The surface that the binder covers on its target, an EVE domain-containing protein from Catenuloplanes, is a mixed patch of strands and loops, where greasy and aromatic side chains lie among charged ones. The binder is a nanobody, a single antibody domain that reaches its target mainly through three loops, CDR1 to CDR3.

Target sequence: MAHWLVQANVAAWRERADREVREWCVKRYRDRVTPGDDVVLWLTGGVGVVAVGRVTGVPYRWGDGSWHAPVEFSRRFFDAPVSRAELKGDPDFAGSAILRMPGAANPFPVTDREWQAIRKHDAART

Starting nanobody: QVQLVESGGGLVQAGGSLRLSCAASGFTVKDGLFYWYRQAPGKEREWVAAIVGDDGSTRYADSVKGRFTISRDNAKNTVYLQMNSLKPEDTAVYYCNVHIRIGIGFLRRYWGQGTQVTVSA

In silico complex, binder last:
């Protein structure tokens, strides 16, 4: 089971994230993204992780040639993020793709060690 | 209203074959992203096969490649799963699932009620 991170800006996501499946561009990882893989939602602007979800279908191609995967975020915490600052300060996450190359295209691979760091900080604040 | 109705499940001996059907109503098969999932007792629901309704392209889980074939019939508005060389580990409830686009970047998921497949040794 692989773990992924998708990044978005705040304005695009808050209102609709809890009701529907969203599509995400996955071009360079279209052959690795698999239904049931874990996904976290990362909001830009210094926010960090605000939701956890799953890939709900295999990647598919649109008419413009772009590749997408459907993701449903079932657990959401927009008002209490696992902050970028907390995760940047964690040695298990500090080397992550989102921190090293924040300008890269979605999705960002997340290692098992990085995934456990996210879960640790999530659990500590509940 | 969108509905999916599975049929074709049953009891079969190992090595046998079954064909599952997923009849769609309330939308045209061409517009859906179709999936078969299965859930064995005590396990999480897992993906099996996918077909894009528009262009007919298919994908398969490694555990079923070469044995299962997903297809569609636009005239009957139906998606099929042909299951060959069945094994006891294929025993599960099989679910039809569709993602239908409801806006730019947004999809809605729908599920059928499921059909039981039992493969005896």
């Amino acid at each position: 089971m692989a773990h992924w991170l998708v990044q978005a800006n705040v304005a695009a996501w808050r209102e609709r994230a809890d009701r529907e499946v969203r599509e995400w561009c996955v071009k360079r990882y279209r052959d690795r993204v698999t239904p049931g893989d874990d996904v976290v939602l990362w909001l830009t602007g210094g926010v960090g992780v605000v939701a956890v979800g799953r890939v709900t279908g295999v990647p598919y191609r649109w008419g413009d040639g772009s590749w997408h995967a459907p993701v449903e975020f079932s657990r959401r915490f927009f008002d209490a993020p696992v902050s970028r600052a907390e995760l940047k300060g964690d040695p298990d996450f500090a080397g992550s793709a989102i921190l090293r190359m924040p300008g890269a295209a979605n999705p960002f691979p997340v290692t098992d060690r990085e995934w456990q760091a996210i879960r640790k900080h999530d659990a500590a604040r509940t | 209203q969108v509905q999916l109705v599975e049929s074709g499940g049953g009891l079969v001996q190992a090595g046998g074959s079954l064909r599952l059907s997923c009849a769609a109503s309330g939308f045209t098969v061409k517009d859906g992203l179709f999936y078969w999932y299965r859930q064995a007792p005590g396990k999480e629901r897992e993906w099996v096969a996918a077909i894009v309704g528009d262009d007919g392209s298919t994908r398969y889980a490694d555990s079923v490649k070469g044995r299962f074939t997903i297809s569609r019939d636009n005239a009957k508005n139906t998606v099929y799963l042909q299951m060959n060389s069945l094994k006891p580990e294929d025993t599960a409830v099989y679910y039809c699932n569709v993602h239908i686009r409801i806006g730019i970047g947004f999809l809605r998921r729908y599920w059928g009620q499921g059909t039981q497949v039992t493969v005896s040794a």

Numbering runs sequentially along each chain. The target's patch includes Glu20 to Glu23, Thr56 to Trp62, Trp67, Pro70 and Glu72. In the starting model, the binder's CDR3 does most of the work: Leu107 and Gly105 pair backbone to backbone with target Val21 and Glu23, Arg109 forms a salt bridge with target Glu72, and His99 sits against target Thr56 and Pro70. Binder Leu33 and Tyr35 in CDR1, Arg59 in CDR2 and the framework residues Tyr37 and Trp47 cover the loop around target Val58. All structures and outcomes here are computed predictions, and none has been tested at the bench.

The first design carries R101L + L107Y, both in CDR3. It is predicted to impair binding severely, so the starting design remains the running best. Before the swaps, binder Arg101 lies on target Trp62, and Leu107 packs against target Val21 while pairing with its backbone. Afterwards the model finds no reliable placement, so the new contacts can't be read. Tyrosine is bulkier and more polar than leucine, which may suit Val21 poorly, but the pair doesn't show which swap does the harm.

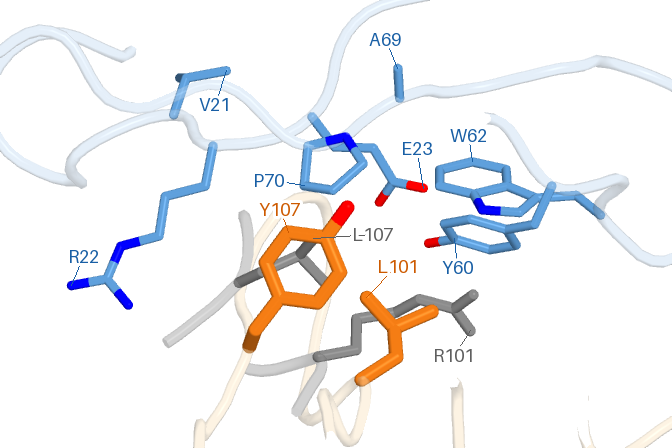
Close-up of R101L + L107Y, with the old side chains in gray, the new ones in orange and target residues including Val21, Trp62 and Pro70 in blue. Only one of the repeated predictions is pictured each time, with dashes for its possible hydrogen bonds; the discussion ignores those that don't recur across predictions.

Next comes G105Q, in the CDR3 stretch that runs beside target Glu23. It is predicted to be neutral, and the running best stays. The backbone pairing with Glu23 survives, and the new glutamine side chain adds packing on Glu23 and a hydrogen bond to target Arg22. Binder Ala50 also comes to rest on target Val58. These additions don't translate into a predicted gain, and the contacts don't say why.

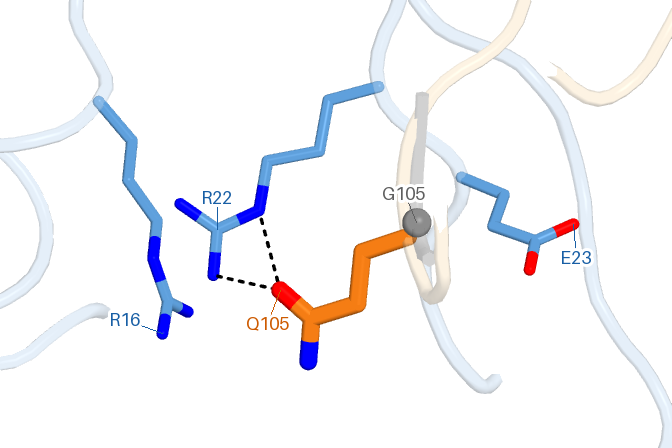
Close-up of G105Q, with target Arg16, Arg22 and Glu23.

R109Q changes the CDR3 arginine that faces target Glu72. Predicted affinity falls sharply, and the swap is dropped. Arg109 packs on target Val21 and Thr56 and holds a salt bridge with Glu72; with glutamine, the model no longer settles on a dependable pose. A likely reason is charge: glutamine is neutral and can't form a salt bridge with Glu72.

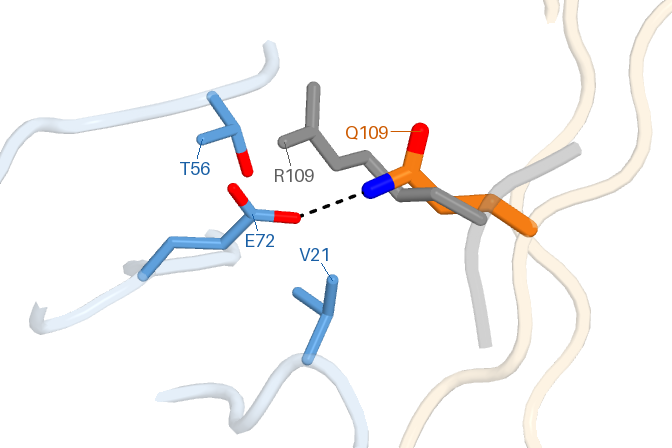
Close-up of R109Q, with target Val21, Thr56 and Glu72.

G105R + R109G puts an arginine at one CDR3 position and removes one from another. The design is far inferior by the score, and the running best is unchanged. Again there is no trustworthy pose to compare with the old backbone pairing at Glu23 and salt bridge at Glu72. Glycine has no side chain with which to answer Glu72, which probably contributes, though the two swaps can't be separated here.

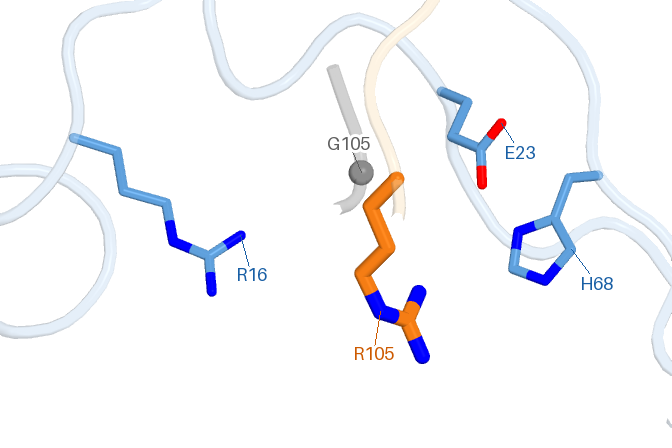
Close-up of the G105R swap, with target Arg16, Glu23 and His68.

H99K + G105S also falls within CDR3. It is predicted to be strongly deleterious and isn't carried forward. Binder His99 hydrogen-bonds to target Thr56 and packs on Thr56 and Pro70, while Gly105 pairs with the backbone of target Glu23. The variant's placement is too uncertain to show what replaces these contacts. Lysine lacks histidine's aromatic ring, a possible handicap beside Pro70, but the serine may share the blame.

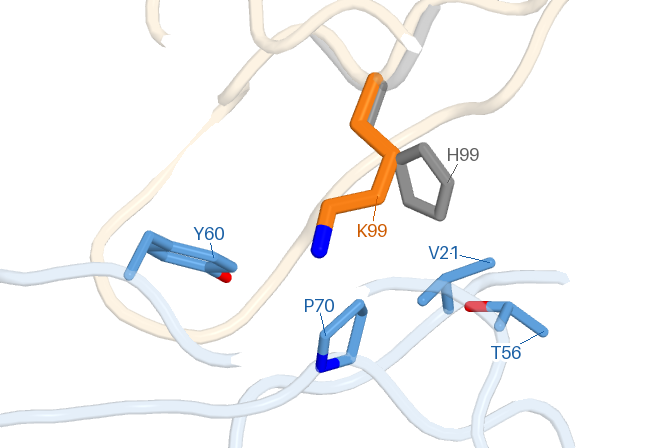
Close-up of H99K, with the variant laid onto the earlier design's pose and target Val21, Thr56, Tyr60 and Pro70 drawn.

F106L trades an aromatic side chain for a smaller aliphatic one near the tip of CDR3. The swap is predicted to improve binding, and it becomes part of the running best. Both side chains pack on target Arg16 and Arg22, so the local contacts don't explain the gain. Elsewhere, binder Ala50 now touches target Val58, and the His99 side chain gains a hydrogen bond to the backbone of target Thr56. Those changes may help, but the link is only an inference.

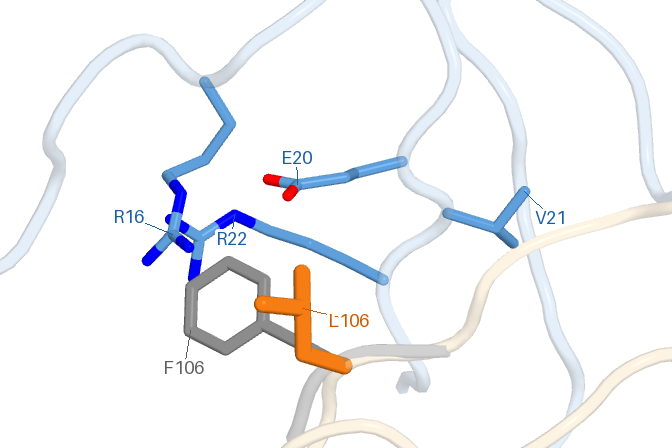
Close-up of F106L, with target Arg16, Glu20, Val21 and Arg22.

S57Q lies in CDR2, near the target strand that carries Tyr60 and Arg61. Predicted affinity rises by a large margin, and the running best now holds F106L + S57Q. Ser57 has no lasting contact with the target, whereas the Gln57 side chain hydrogen-bonds to the backbone of Arg61. Binder Val52 also packs on target Val58 and Tyr60. Glutamine's longer polar side chain probably lets it reach a partner that serine doesn't.

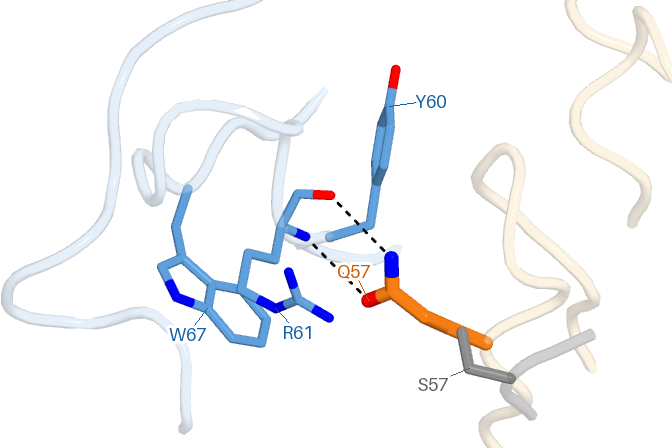
Close-up of S57Q, with target Tyr60, Arg61 and Trp67.

R59I replaces a charged CDR2 side chain with a greasy one. This design is inferior by the score, and Arg59 is kept. The arginine packs on target Val58 and Trp67 and hydrogen-bonds to the backbone of target Pro59; the isoleucine keeps only the packing on Val58. The loss fits the chemistry, since isoleucine's side chain can't hydrogen-bond.

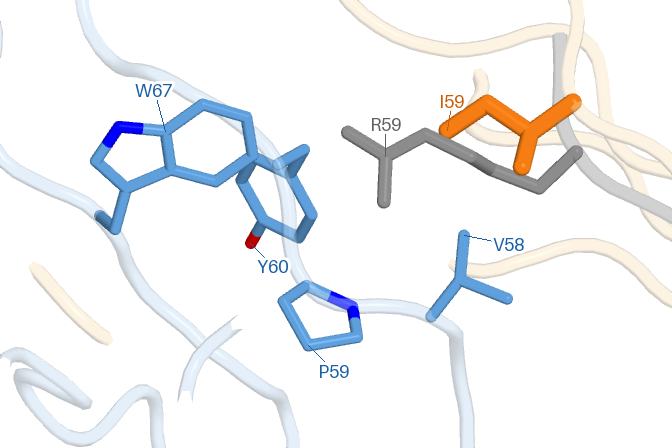
Close-up of R59I, with target Val58, Pro59, Tyr60 and Trp67.

G53T + G105R adds a side chain in CDR2 and another in CDR3. The combination is predicted to be neutral, so the running best stands. Where Gly53 only grazes target Tyr60, Thr53 packs against it. Arg105 keeps the backbone pairing with target Glu23 and adds packing on target Trp62. Both positions appear to accept the extra bulk in this setting, though opposing effects could be hidden within the pair.

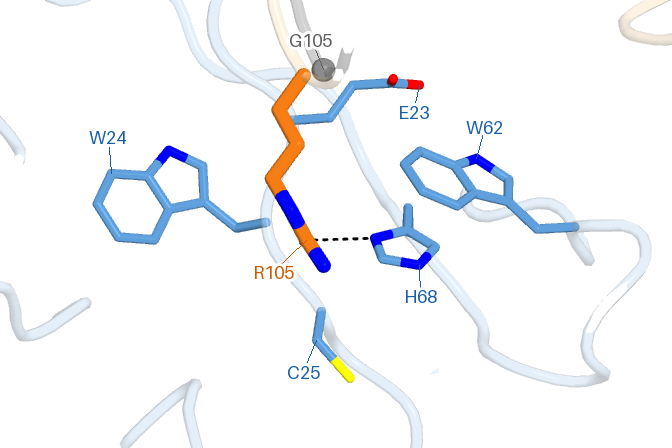
Close-up of the G105R swap, with target Glu23, Trp24, Cys25, Trp62 and His68.

L106F + R109K restores the earlier phenylalanine and exchanges one positive charge for another. Predicted affinity drops steeply, and neither swap is retained. Phe106 packs on target Glu20 and Arg22, where Leu106 packs on Arg22 alone. Lys109 keeps the salt bridge with target Glu72 and the packing on Val21, but loses its contact with Thr56. The size of the fall isn't explained by these contacts, and it can't be divided between the swaps.

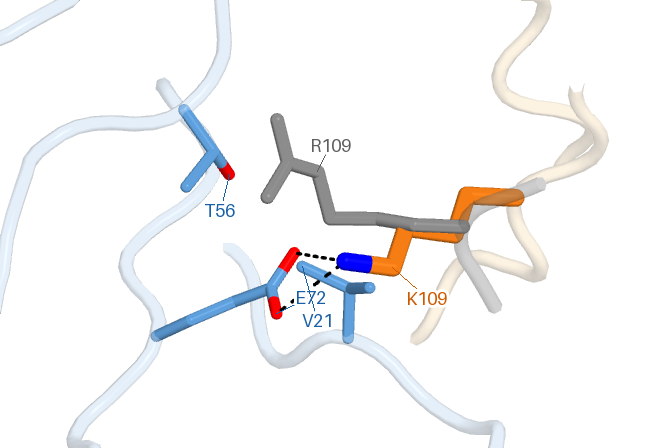
Close-up of the R109K swap, with target Val21, Thr56 and Glu72.

L107V trims a greasy CDR3 side chain while keeping it greasy. It is predicted to impair binding heavily, and Leu107 remains. The leucine packs on target Val21 and Glu23, and its backbone pairs with that of Val21. The valine version gives no pose worth reading. Valine's smaller side chain may simply fill this spot less well.

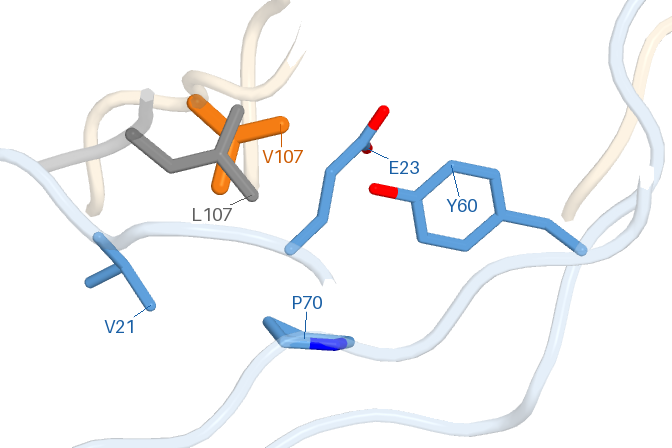
Close-up of L107V, with target Val21, Glu23, Tyr60 and Pro70.

D31K + G105Q reverses a charge in CDR1 and places glutamine in CDR3. This design is superior by the score and becomes the running best, which now carries F106L + S57Q + D31K + G105Q. Residue 31 has no lasting target contact as either aspartate or lysine. Gln105 keeps the backbone pairing with target Glu23, packs on that residue, and adds a side-chain hydrogen bond to its backbone. That bond may help, but G105Q alone is neutral in the starting design, so the gain belongs to the pair.

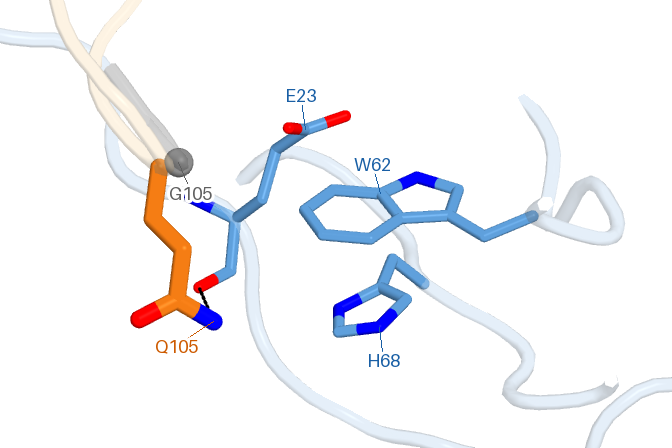
Close-up of the G105Q swap, with target Glu23, Trp62 and His68.

Q57D + Q105G shortens one side chain in CDR2 and removes another in CDR3. Predicted affinity decreases, and both glutamines stay. Gln57 packs on target Tyr60 and Arg61 and hydrogen-bonds to the backbone of Arg61; Asp57 holds no steady contact. Gly105 retains only the backbone pairing with Glu23. Aspartate's shorter side chain may reach less well, but the shares of the two swaps remain unknown.

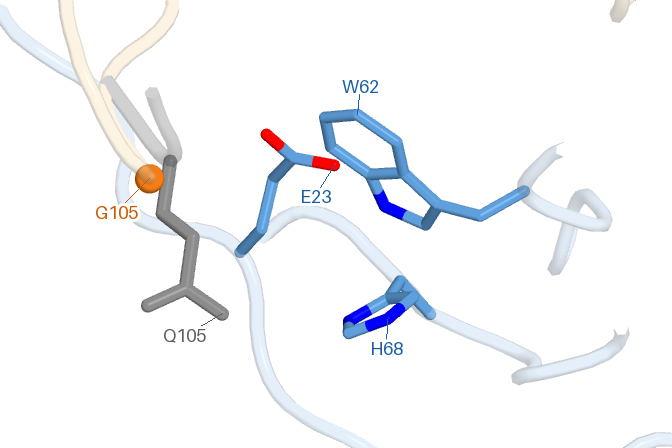
Close-up of the Q105G swap, with target Glu23, Trp62 and His68.

L33Y puts an aromatic ring in CDR1, opposite target Tyr60. The swap is predicted to make no real difference, and Leu33 stays by default. Both side chains pack on Tyr60, which fits a surface that accepts either greasy or aromatic company. Around them, binder Gln105 gains packing on target Trp62 but loses its side-chain hydrogen bond to the backbone of Glu23, and binder Arg101 loses its hydrogen bond to Tyr60.

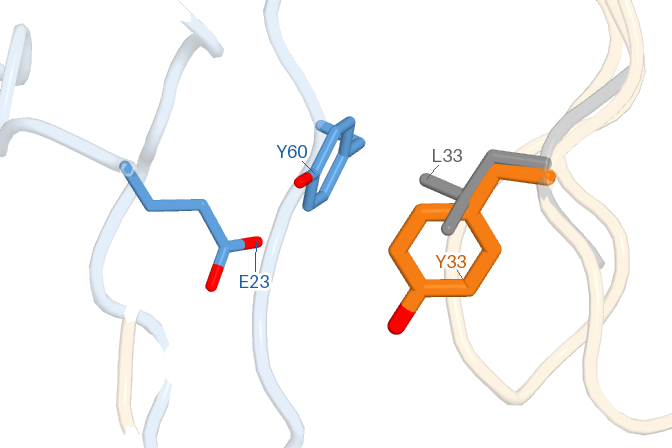
Close-up of L33Y, with target Glu23 and Tyr60.

L107H brings a polar ring to the CDR3 position beside target Val21. It is predicted to be deleterious, and the running best holds. His107 keeps the backbone pairing and the packing on Val21 and Glu23, and even adds a hydrogen bond to Glu23. Yet binder Arg101 loses its salt bridge with Glu23, and Tyr35 and Gln105 each lose a hydrogen bond to the target's backbone. Histidine is also more polar than leucine, probably a poorer match for Val21.

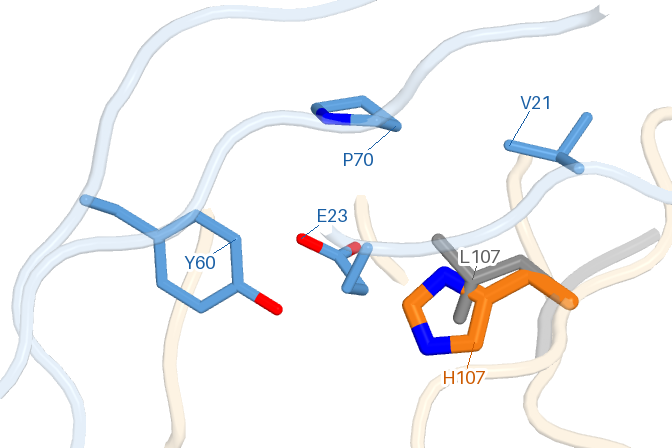
Close-up of L107H, with target Val21, Glu23, Tyr60 and Pro70.

H99L + L106Y makes one CDR3 position greasier and its neighbor in the loop aromatic. The design is inferior by the score and goes no further. His99 hydrogen-bonds to target Thr56, at both side chain and backbone, and packs on Pro70; Leu99 packs on Val21 and Pro70 only. Tyr106 rests on target Arg16 and Arg22. Binder Arg109 picks up hydrogen bonds to Thr56, but these don't rescue the prediction. Leucine's inability to hydrogen-bond through its side chain is a plausible cost, with the tyrosine's part unresolved.

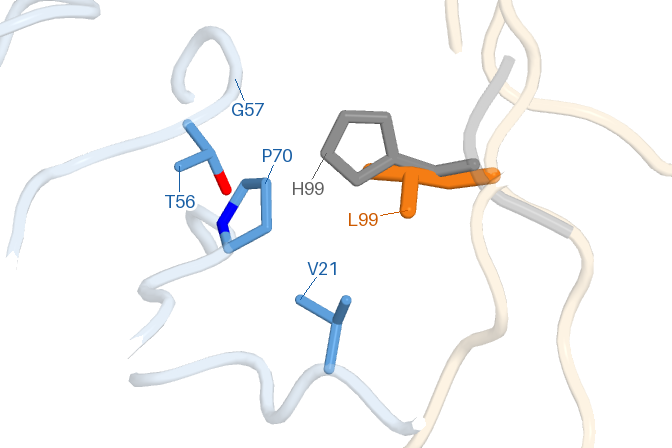
Close-up of the H99L swap, with target Val21, Thr56, Gly57 and Pro70.

R109E reverses the charge facing target Glu72. Predicted affinity falls by a wide margin, and Arg109 is kept. The salt bridge gives way to two negative charges close together, which likely repel. Glu109 still packs on target Val21, and its backbone pairs with that of target Arg19, but binder Gln57 loses its contacts with Arg61, and His99 loses its hydrogen bond to the backbone of Thr56.

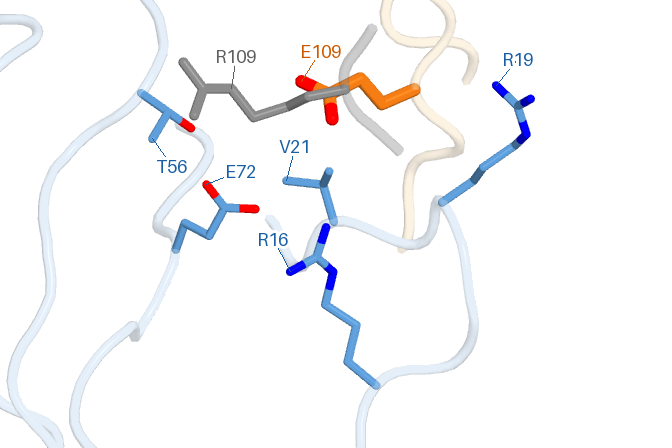
Close-up of R109E, with target Arg16, Arg19, Val21, Thr56 and Glu72.

The overall best is therefore the design with D31K + S57Q + G105Q + F106L, predicted to bind far better than the starting one.

Final nanobody: QVQLVESGGGLVQAGGSLRLSCAASGFTVKKGLFYWYRQAPGKEREWVAAIVGDDGQTRYADSVKGRFTISRDNAKNTVYLQMNSLKPEDTAVYYCNVHIRIGIQLLRRYWGQGTQVTVSA

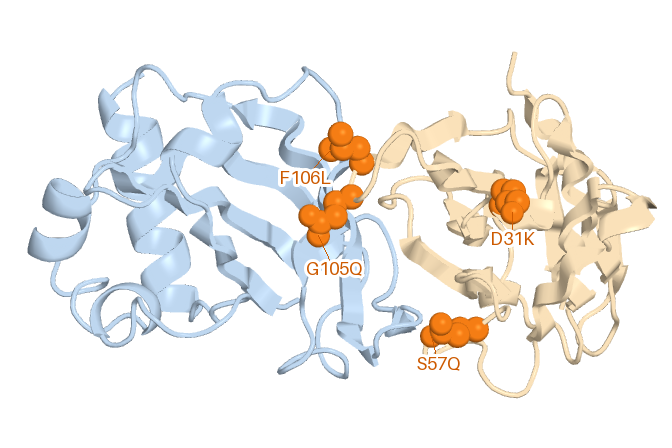
The whole final complex, with the target in pale blue, the binder in pale orange and the side chains that differ from the start as orange spheres.

What this target wants from a binder, as far as the predictions go, begins with a positive charge facing target Glu72. They favor arginine at binder position 109: the neutral and acidic replacements tested alone both cost a great deal. Lysine keeps the salt bridge but loses when paired with L106F, so its own effect is uncertain. Beside target Val21, position 107 favors leucine; valine and histidine each lose alone, and tyrosine loses in a pair.

Along the target's Val58 to Arg61 stretch, the predictions favor a long polar side chain at position 57, where glutamine clearly beats serine, and arginine over isoleucine at 59. Position 33 needs only something that packs on target Tyr60, and leucine and tyrosine serve equally. At 99, histidine looks worth keeping for its contacts with target Thr56 and Pro70, though its replacements were tried only in pairs.

Position 106 favors leucine over phenylalanine, for reasons the contacts leave open. Position 105 is more forgiving: glutamine alone is neutral, and it joins a winning pair with D31K, whose own contribution is unknown. Above all, the predictions advise against putting an acid opposite Glu72, trimming the leucine beside Val21, or counting a new contact as a gain in itself.